# Reading a nanobody interface on a UspA domain protein

The starting design is a nanobody whose three binding loops, CDR1 to CDR3, sit against a helix and a strand of its target, a UspA domain-containing protein from Exiguobacterium.

Target sequence: MGKVFLAADGSAHSKRALEKAIQLAKASDASIDIVHVVSAKESKEAALNSTGKIDLETKRQQMLQPLFDQIVAAGLEYEYIELRGEPDIELVKYANHQPYEYVVVGSRGLNTFQEFVLGSVSHKLAKRALAPVIIVK

Starting design: EVKLVESGGGLVQPGGSLRLSCAASGFTFSIFRMGWYRQTPGKQRDLVADIKQSGTPNYGDSVKGRFTISRDNTKNTVYLQMNSLKPEDTAVYYCARGFIYPEASEAYWGQGTQVTVSS

Modelled complex:
């Protein structure tokens, strides 16, 4: 059984990316690895709000819950992987540690000029990932 | 704060059985792979078993057929049923959340529970 990599942050473009990842996983008879990177900034913010640290982690994970529900509803298996570090570095490392059928990532969305912006994560994945990269607008 | 609390360890004779439990809190239990690892003094922690969110298990070679991992997402608990115990199963057993292999996500650990197999 193959695997599809999905870079996720709970945003609207991650949700569109999930829809494509599900389509690809069904076509490939694959499971989905949903990968989220908790940055050092997010970790420091959680530490500064010590009484609410558990709430912050739970809130982040609850924000992603609709994505997991959609995968299950589609009859697919998933793995949730939470990494710590710089997103563009850690996502590339994880995307290359095993063979994936596809690496799926969303774009940053639109800038003030209504142009789609390719963020550092999608740029780095397109450049360095060994698997085919699908950037979902 | 992520908390993993192991219980059910103890002293048992060879051929005996033990059931370990891990009570989890402080995170969304149902979306994570959970696992049991063990460590003897001076050694690295070795995978005993892990279990996907779906309930699909995976076992280390030395425990296949003797140990069974399971989870109850309504109680936020993961279990390890250990049958036909051998002296070489003596170790501290740790509950873990997430992957620690190969160099992937940071795993969160409990404090461990001692299992001793001796006559």
């Amino acid at each position: 059984m193959g695997k599809v990599f999905l870079a996720a942050d709970g945003s609207a473009h991650s949700k569109r990316a999930l829809e494509k990842a599900i389509q690809l996983a069904k076509a490939s008879d694959a499971s989905i690895d949903i990968v989220h990177v908790v940055s050092a900034k997010e970790s420091k913010e959680a530490a500064l709000n010590s009484t609410g640290k558990i709430d912050l982690e739970t809130k982040r994970q609850q924000m992603l819950q609709p994505l997991f529900d959609q995968i299950v509803a589609a009859g697919l298996e998933y793995e949730y992987i939470e990494l710590r570090g710089e997103p563009d570095i850690e996502l590339v490392k994880y995307a290359n540690h095993q063979p994936y059928e596809y690496v799926v990532v969303g774009s940053r969305g639109l800038n003030t000029f209504q142009e789609f912006v390719l963020g550092s994560v999608s740029h780095k994945l397109a450049k360095r990932a060994l698997a085919p990269v699908i950037i979902v607008k | 704060e992520v908390k993993l609390v192991e219980s059910g360890g103890g002293l048992v004779q060879p051929g005996g059985s033990l059931r370990l439990s891990c009570a989890a809190s402080g995170f969304t239990f149902s979306i994570f792979r959970m696992g049991w690892y063990r460590q003897t003094p001076g050694k690295q922690r070795d995978l005993v078993a892990d279990i996907k969110q779906s309930g699909t298990p995976n076992y280390g070679d030395s425990v296949k057929g003797r140990f069974t991992i399971s989870r109850d997402n309504t109680k936020n608990t993961v279990y390890l049923q250990m049958n036909s115990l051998k002296p070489e199963d003596t170790a501290v057993y740790y509950c873990a959340r997430g992957f620690i292999y190969p160099e992937a996500s940071e795993a969160y650990w409990g404090q461990g529970t001692q299992v001793t197999v001796s006559s």

Numbering runs sequentially along each chain, not by an antibody scheme. CDR1 rests on target Gln61, Phe68 and Tyr80, while binder Lys52, Arg33 and Arg97 pair with the strand's Glu77, Glu79 and Glu82. All structures and outcomes here are computed predictions, untested by experiment.

Each mutant is built from and compared with the baseline, the best design so far.

## 1. S54R

Ser54 in CDR2 only grazes target Glu77. Suppose S54R were present: would this be a poorer binder?

No, it is predicted to be about as good, and the baseline stays. Arg54 leans on target Val72 without forming a salt bridge, so its charge probably adds little.

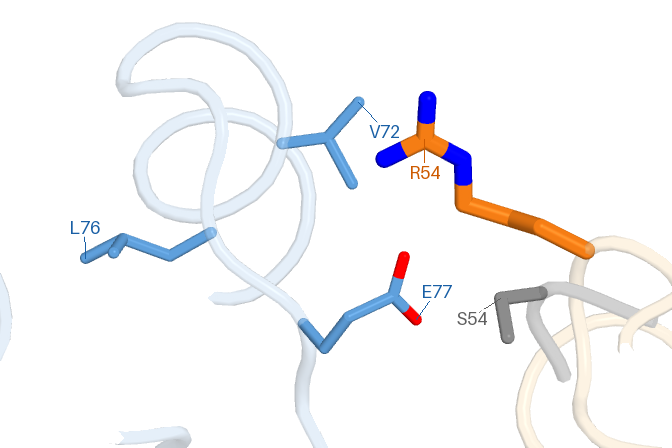
S54R beside target Val72, Leu76 and Glu77, with the old side chain gray, the new one orange and target residues blue. Throughout, dashed lines are the polar contacts of just the one model drawn; the text counts only contacts that most of the models share.

## 2. S30M and R97Y

Ser30 in CDR1 brushes target Tyr78, and Arg97 in CDR3 pairs with target Glu82, near the like-charged Arg84. Would binding be better or worse after S30M and R97Y?

Far worse, by prediction, with no reliable pose. Losing the salt bridge could explain this, though either mutation may be responsible.

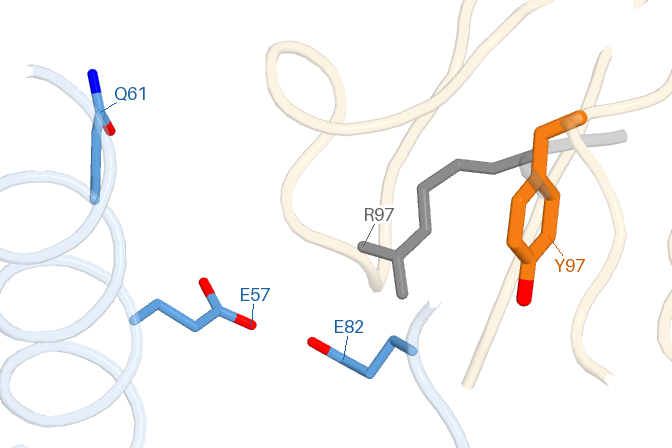
R97Y beside target Glu57, Gln61 and Glu82.

## 3. F32S and K52H

Phe32 in CDR1 lies against target Gln61 and Tyr80, and Lys52 in CDR2 pairs with target Glu77. Would the F32S, K52H mutant outcompete the baseline?

No, it is expected to lose heavily. Its placement is uncertain, but removing an aromatic ring and a dependable positive charge plausibly weakens two anchors.

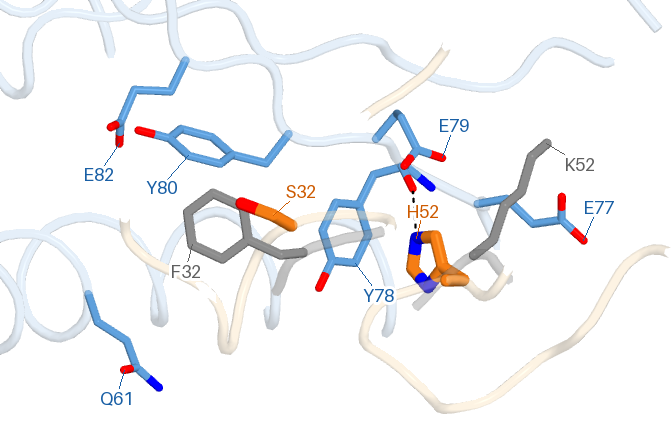
F32S and K52H among target Gln61, Glu77, Glu79 and Tyr80.

## 4. R33Q

Arg33 in CDR1 rests on target Glu79 and forms a salt bridge with it. Would R33Q make a poorer binder?

Yes, the prediction is poorer. Neutral Gln33 hardly reaches Glu79. Binder Lys52 picks up a salt bridge to that glutamate, apparently without making up the loss.

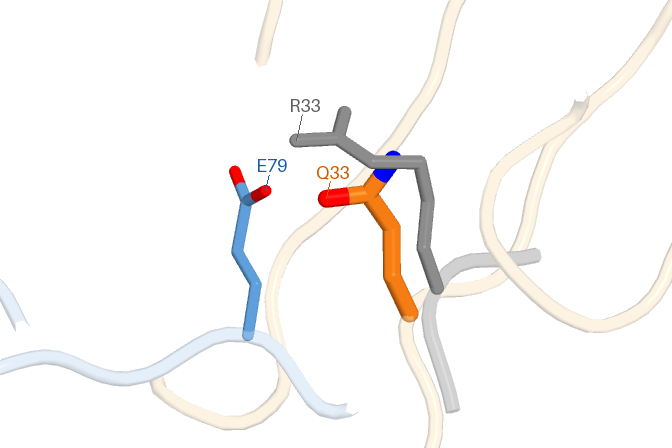
R33Q beside target Glu79.

## 5. F27H, I31L and E106M

In CDR1, Phe27 skims target Gln61, and Ile31 nestles among target Gln61, Phe68 and Tyr80. CDR3's Glu106 pairs with target Arg84. Would F27H, I31L and E106M help or hurt?

They hurt predicted binding, and no clear pose emerges. A reshaped hydrophobic contact or the missing charge could matter, but their effects cannot be separated.

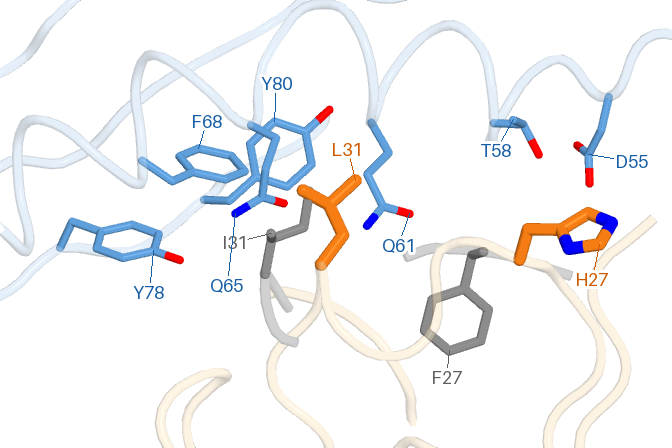
I31L and F27H near target Thr58, Gln61, Phe68 and Tyr80.

## 6. R33M

R33M replaces the arginine paired with target Glu79 by a long, uncharged side chain. Would this mutant outcompete the baseline?

No, it is predicted to lose, and its pose is unresolved. Together with the glutamine result, this suggests that length cannot substitute for charge.

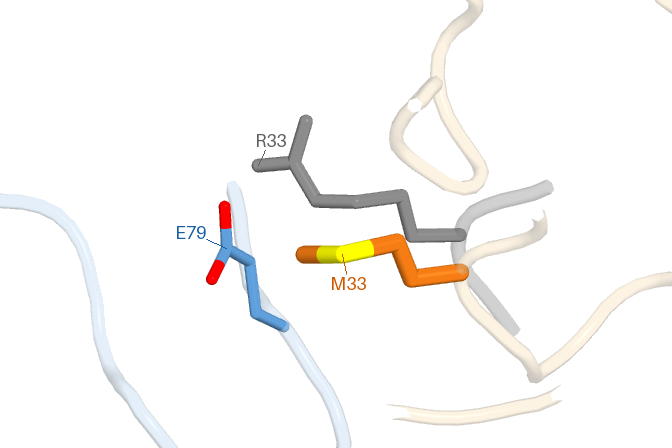
R33M beside target Glu79.

## 7. F27V and R33K

Binder Phe27 lightly touches target Gln61, and Arg33 pairs with target Glu79. Suppose F27V and R33K were present: would binding suffer?

No, modelled binding is similar, and the baseline stays. Lys33 keeps the salt bridge, supporting a need for positive charge, and Val27 meets target Ile54. Elsewhere, new hydrogen bonds may offset losses that include binder Arg97's salt bridge.

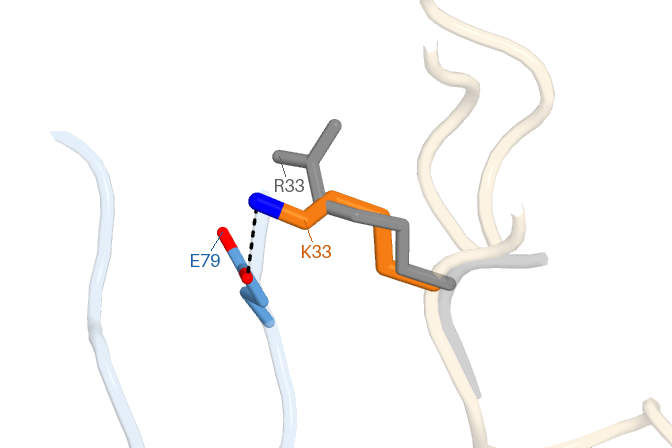
R33K beside target Glu79.

## 8. F99V

Phe99 in CDR3 makes only glancing contact with target Tyr94. Would binding be better or worse after F99V?

Better, the prediction says, and F99V joins the baseline. Val99 settles against target Glu79, so a compact side chain seems to fit beside the strand more comfortably than the ring.

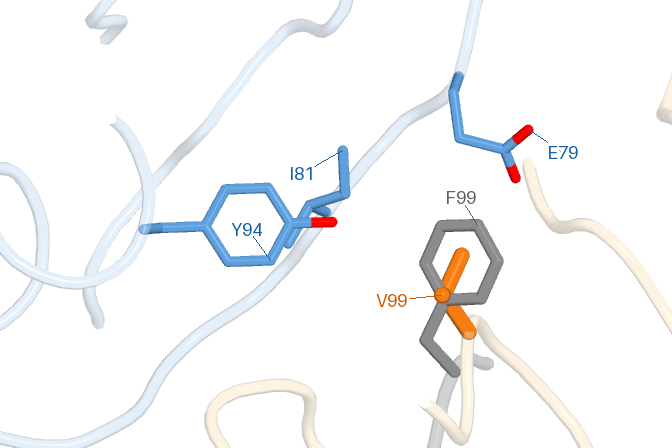
F99V near target Glu79, Ile81 and Tyr94.

## 9. I31W, R33Y and E106A

Binder Ile31 touches target Gln61, Phe68 and Tyr80, while Arg33 and Glu106 pair with target Glu79 and Arg84. Would the I31W, R33Y, E106A mutant outcompete the baseline?

No, it is expected to lose. Trp31 spreads along the helix and hydrogen-bonds to target Gln65, but the pose shifts and both salt bridges vanish. Broader packing apparently fails to repay those losses.

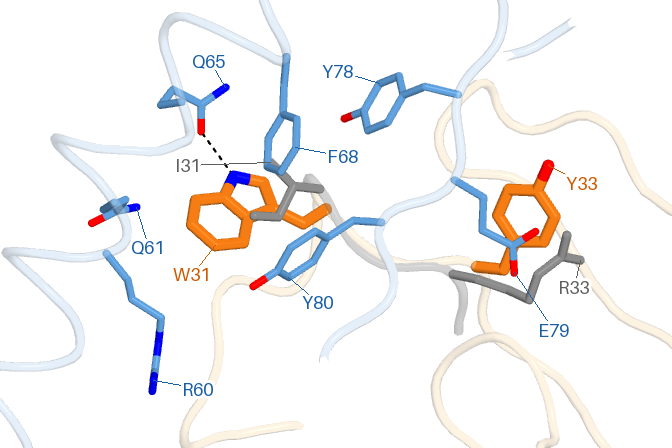
I31W and R33Y among target Gln61, Gln65, Phe68, Glu79 and Tyr80.

## 10. K52R and Q53N

In this baseline, CDR2's Lys52 merely brushes target Glu77 and Glu79, and Gln53 rests on target Tyr78. Would K52R with Q53N make a poorer binder?

No, a better one by prediction, and both are kept. Arg52 bridges both glutamates and hydrogen-bonds to Tyr78's backbone, while Asn53 keeps the packing and adds a hydrogen bond to Tyr78. Arginine's broad charged tip probably suits this acidic strand, though either mutation may contribute.

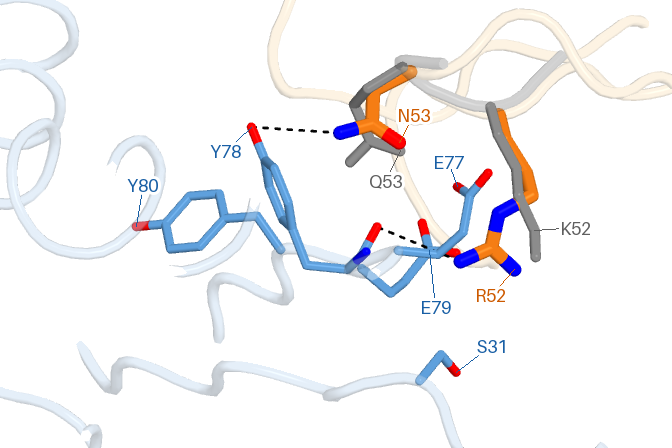
K52R and Q53N along target Glu77, Tyr78 and Glu79.

## 11. T28S and N53M

CDR1's Thr28 lies against target Gln61, hydrogen-bonding through both backbone and side chain. Binder Asn53 hydrogen-bonds to target Tyr78. Would T28S and N53M strengthen or weaken binding?

Predicted binding weakens sharply. Ser28 keeps one bond to Gln61 and gains one to target Glu57's backbone, while Met53 only leans on Tyr78. A looser hold on Gln61 or Tyr78 may be the cause.

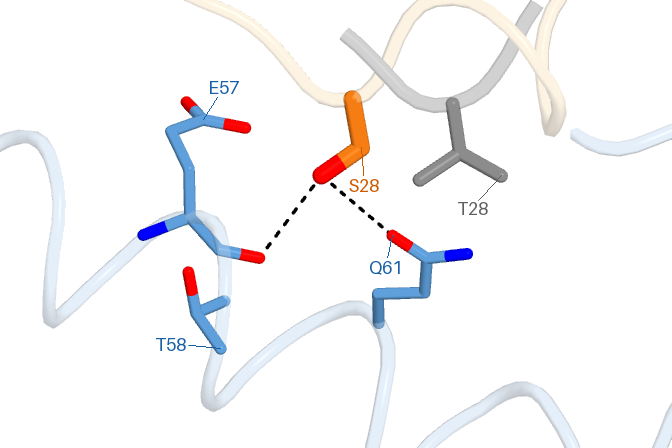
T28S beside target Glu57, Thr58 and Gln61.

## 12. T28E, I31H and F32Y

Binder Thr28, Ile31 and Phe32 surround target Gln61 and cover target Phe68 and Tyr80. Would the T28E, I31H, F32Y mutant outcompete the baseline?

No, it is predicted to fall far behind. His31 and Tyr32 gain hydrogen bonds, but Glu28 makes none, and binder Arg52 loses its bonds to target Glu77 and Tyr78. Added polarity may suit this partly hydrophobic patch poorly.

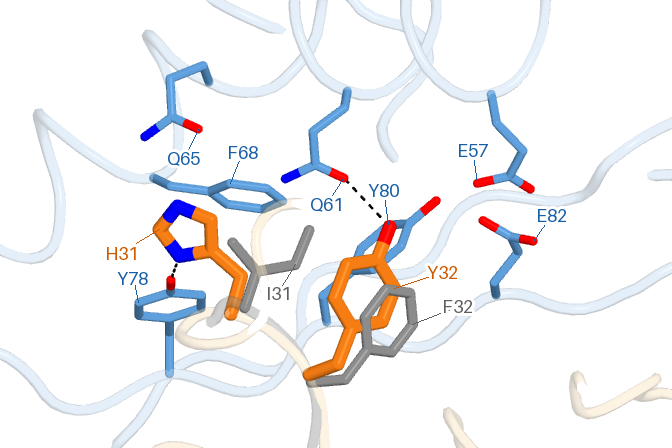
I31H and F32Y among target Gln61, Gln65, Phe68, Tyr78 and Tyr80.

## 13. R33Y

Binder Arg33 now shares target Glu79 with Arg52. Suppose R33Y were present alone: would this be a poorer binder?

Yes, far poorer in the prediction, with no dependable pose. A second arginine nearby apparently cannot replace the charge at position 33.

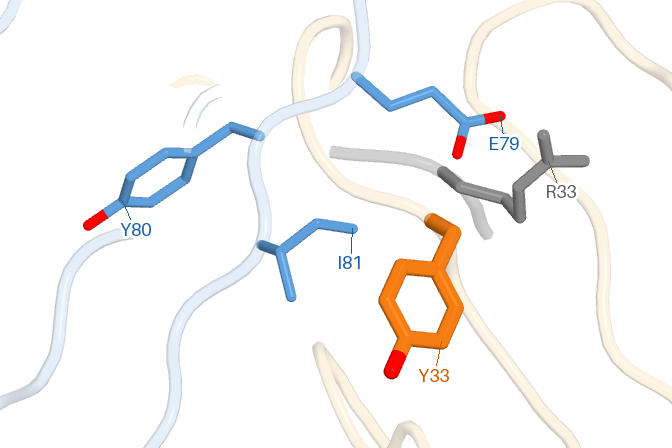
R33Y beside target Glu79, Tyr80 and Ile81.

## 14. F32T

The ring of binder Phe32 contacts target Gln61 and Tyr80. Would binding be better or worse after F32T?

Much worse, as modelled, and the binder cannot be placed reliably. Threonine, like serine earlier, is probably too small to fill the ring's space.

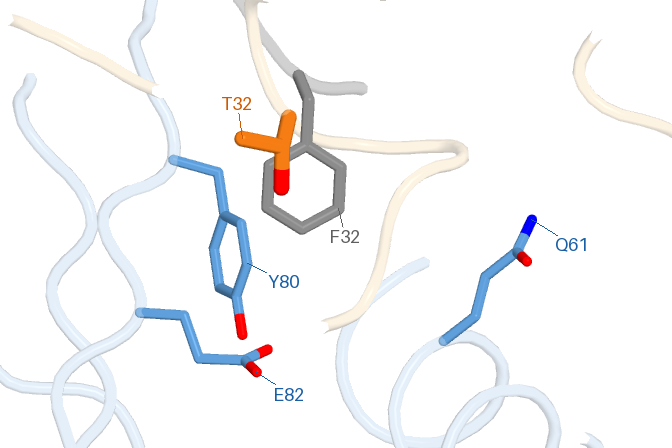
F32T beside target Gln61, Tyr80 and Glu82.

## 15. T28L, S54N and S105T

Binder Thr28 bonds to target Gln61, Ser54 grazes target Glu77, and CDR3's Ser105 has no lasting contact. Would the T28L, S54N, S105T mutant outcompete the baseline?

Yes, it is predicted to, and all three carry forward. Leu28 gives up the side-chain hydrogen bond, keeps the backbone one and extends its packing to target Gln62. Asn54 and Thr105 scarcely touch the target, so added packing is a plausible explanation, but no mutant isolates it.

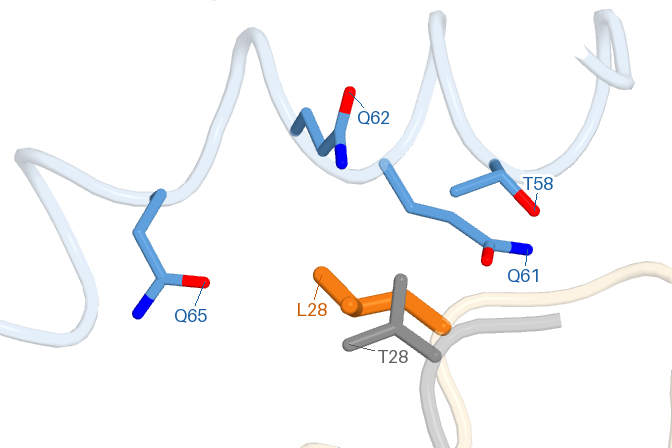
T28L beside target Thr58, Gln61, Gln62 and Gln65.

## 16. G26A, R33Y and E106S

CDR1's Gly26 skims target Asp55, Glu57 and Thr58, while binder Arg33 and Glu106 pair with target Glu79 and Arg84. Would G26A, R33Y and E106S make a poorer binder?

Yes, a much poorer one is predicted, with no settled pose. R33Y could suffice to explain this, leaving the other mutations' effects unknown.

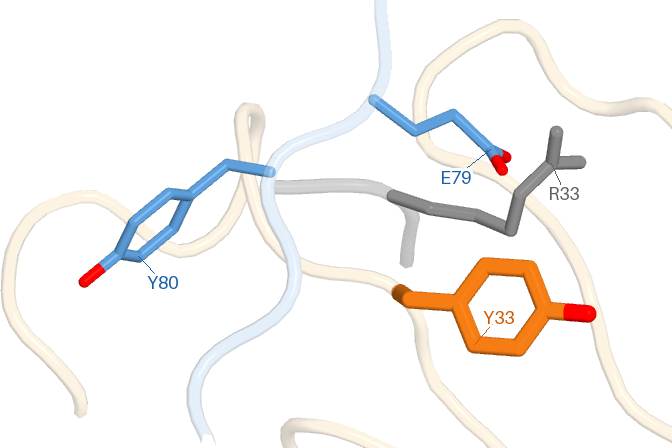
R33Y beside target Glu79 and Tyr80.

## 17. R33Y and E106W

R33Y and E106W turn the charged partners of target Glu79 and Arg84 into aromatics. Would binding be better or worse?

Computed binding is far worse, and the pose is uncertain. Neither ring can form a salt bridge, and bulk seems no substitute.

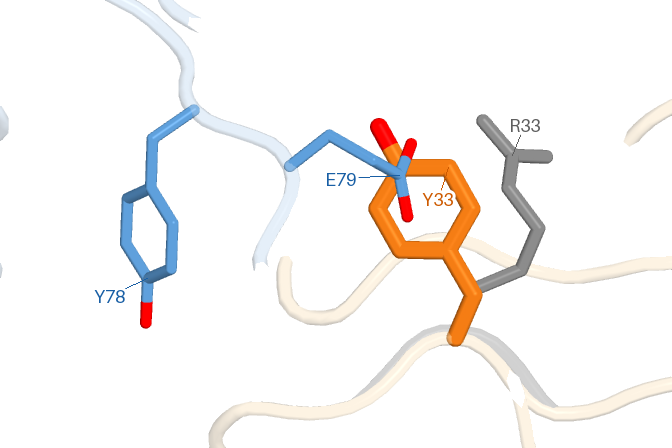
R33Y near target Tyr78 and Glu79, with the mutant laid onto the baseline's pose.

## 18. R52S, R97N and Y101V

Binder Arg52 bridges target Glu77 and Glu79, Arg97 now bridges target Glu57 and Glu82, and CDR3's Tyr101 rests on target Tyr94 and His97. Would the R52S, R97N, Y101V mutant outcompete the baseline?

No, it is expected to lose. Ser52 and Asn97 make no lasting contacts, and Val101 keeps only His97, although binder Ala104 reaches Tyr94. The lost salt bridges are a likely cost.

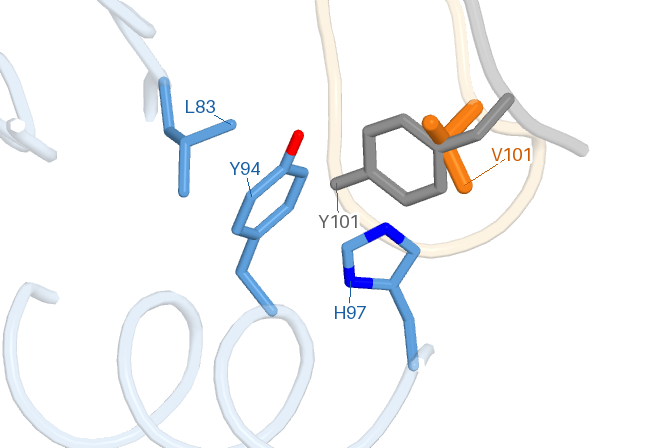
Y101V near target Leu83, Tyr94 and His97.

## What this target wants

The best design carries T28L, K52R, Q53N, S54N, F99V and S105T. It is predicted to bind far better than the start, with moderate confidence in its interface.

Final design: EVKLVESGGGLVQPGGSLRLSCAASGFLFSIFRMGWYRQTPGKQRDLVADIRNNGTPNYGDSVKGRFTISRDNTKNTVYLQMNSLKPEDTAVYYCARGVIYPEATEAYWGQGTQVTVSS

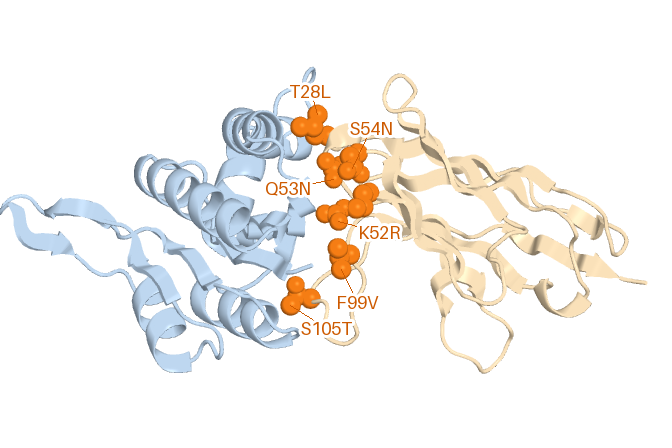
The final complex, with the target pale blue, the binder pale orange and side chains that differ from the start as orange spheres.

The predictions favor positive charge facing the target's acidic strand, most clearly arginine or lysine at binder position 33. They also favor Phe32 against target Gln61 and Tyr80, and compact Val99 beside target Glu79.

Combined mutations give less direct support to binder Arg52 and Arg97 as further charged anchors, Asn53 as a hydrogen-bonding partner, hydrophobic Leu28 and Ile31 against the helix, and Glu106 opposite target Arg84.

The predictions argue against neutralizing position 33, shrinking position 32 to a small polar residue, or trading salt bridges for bulk.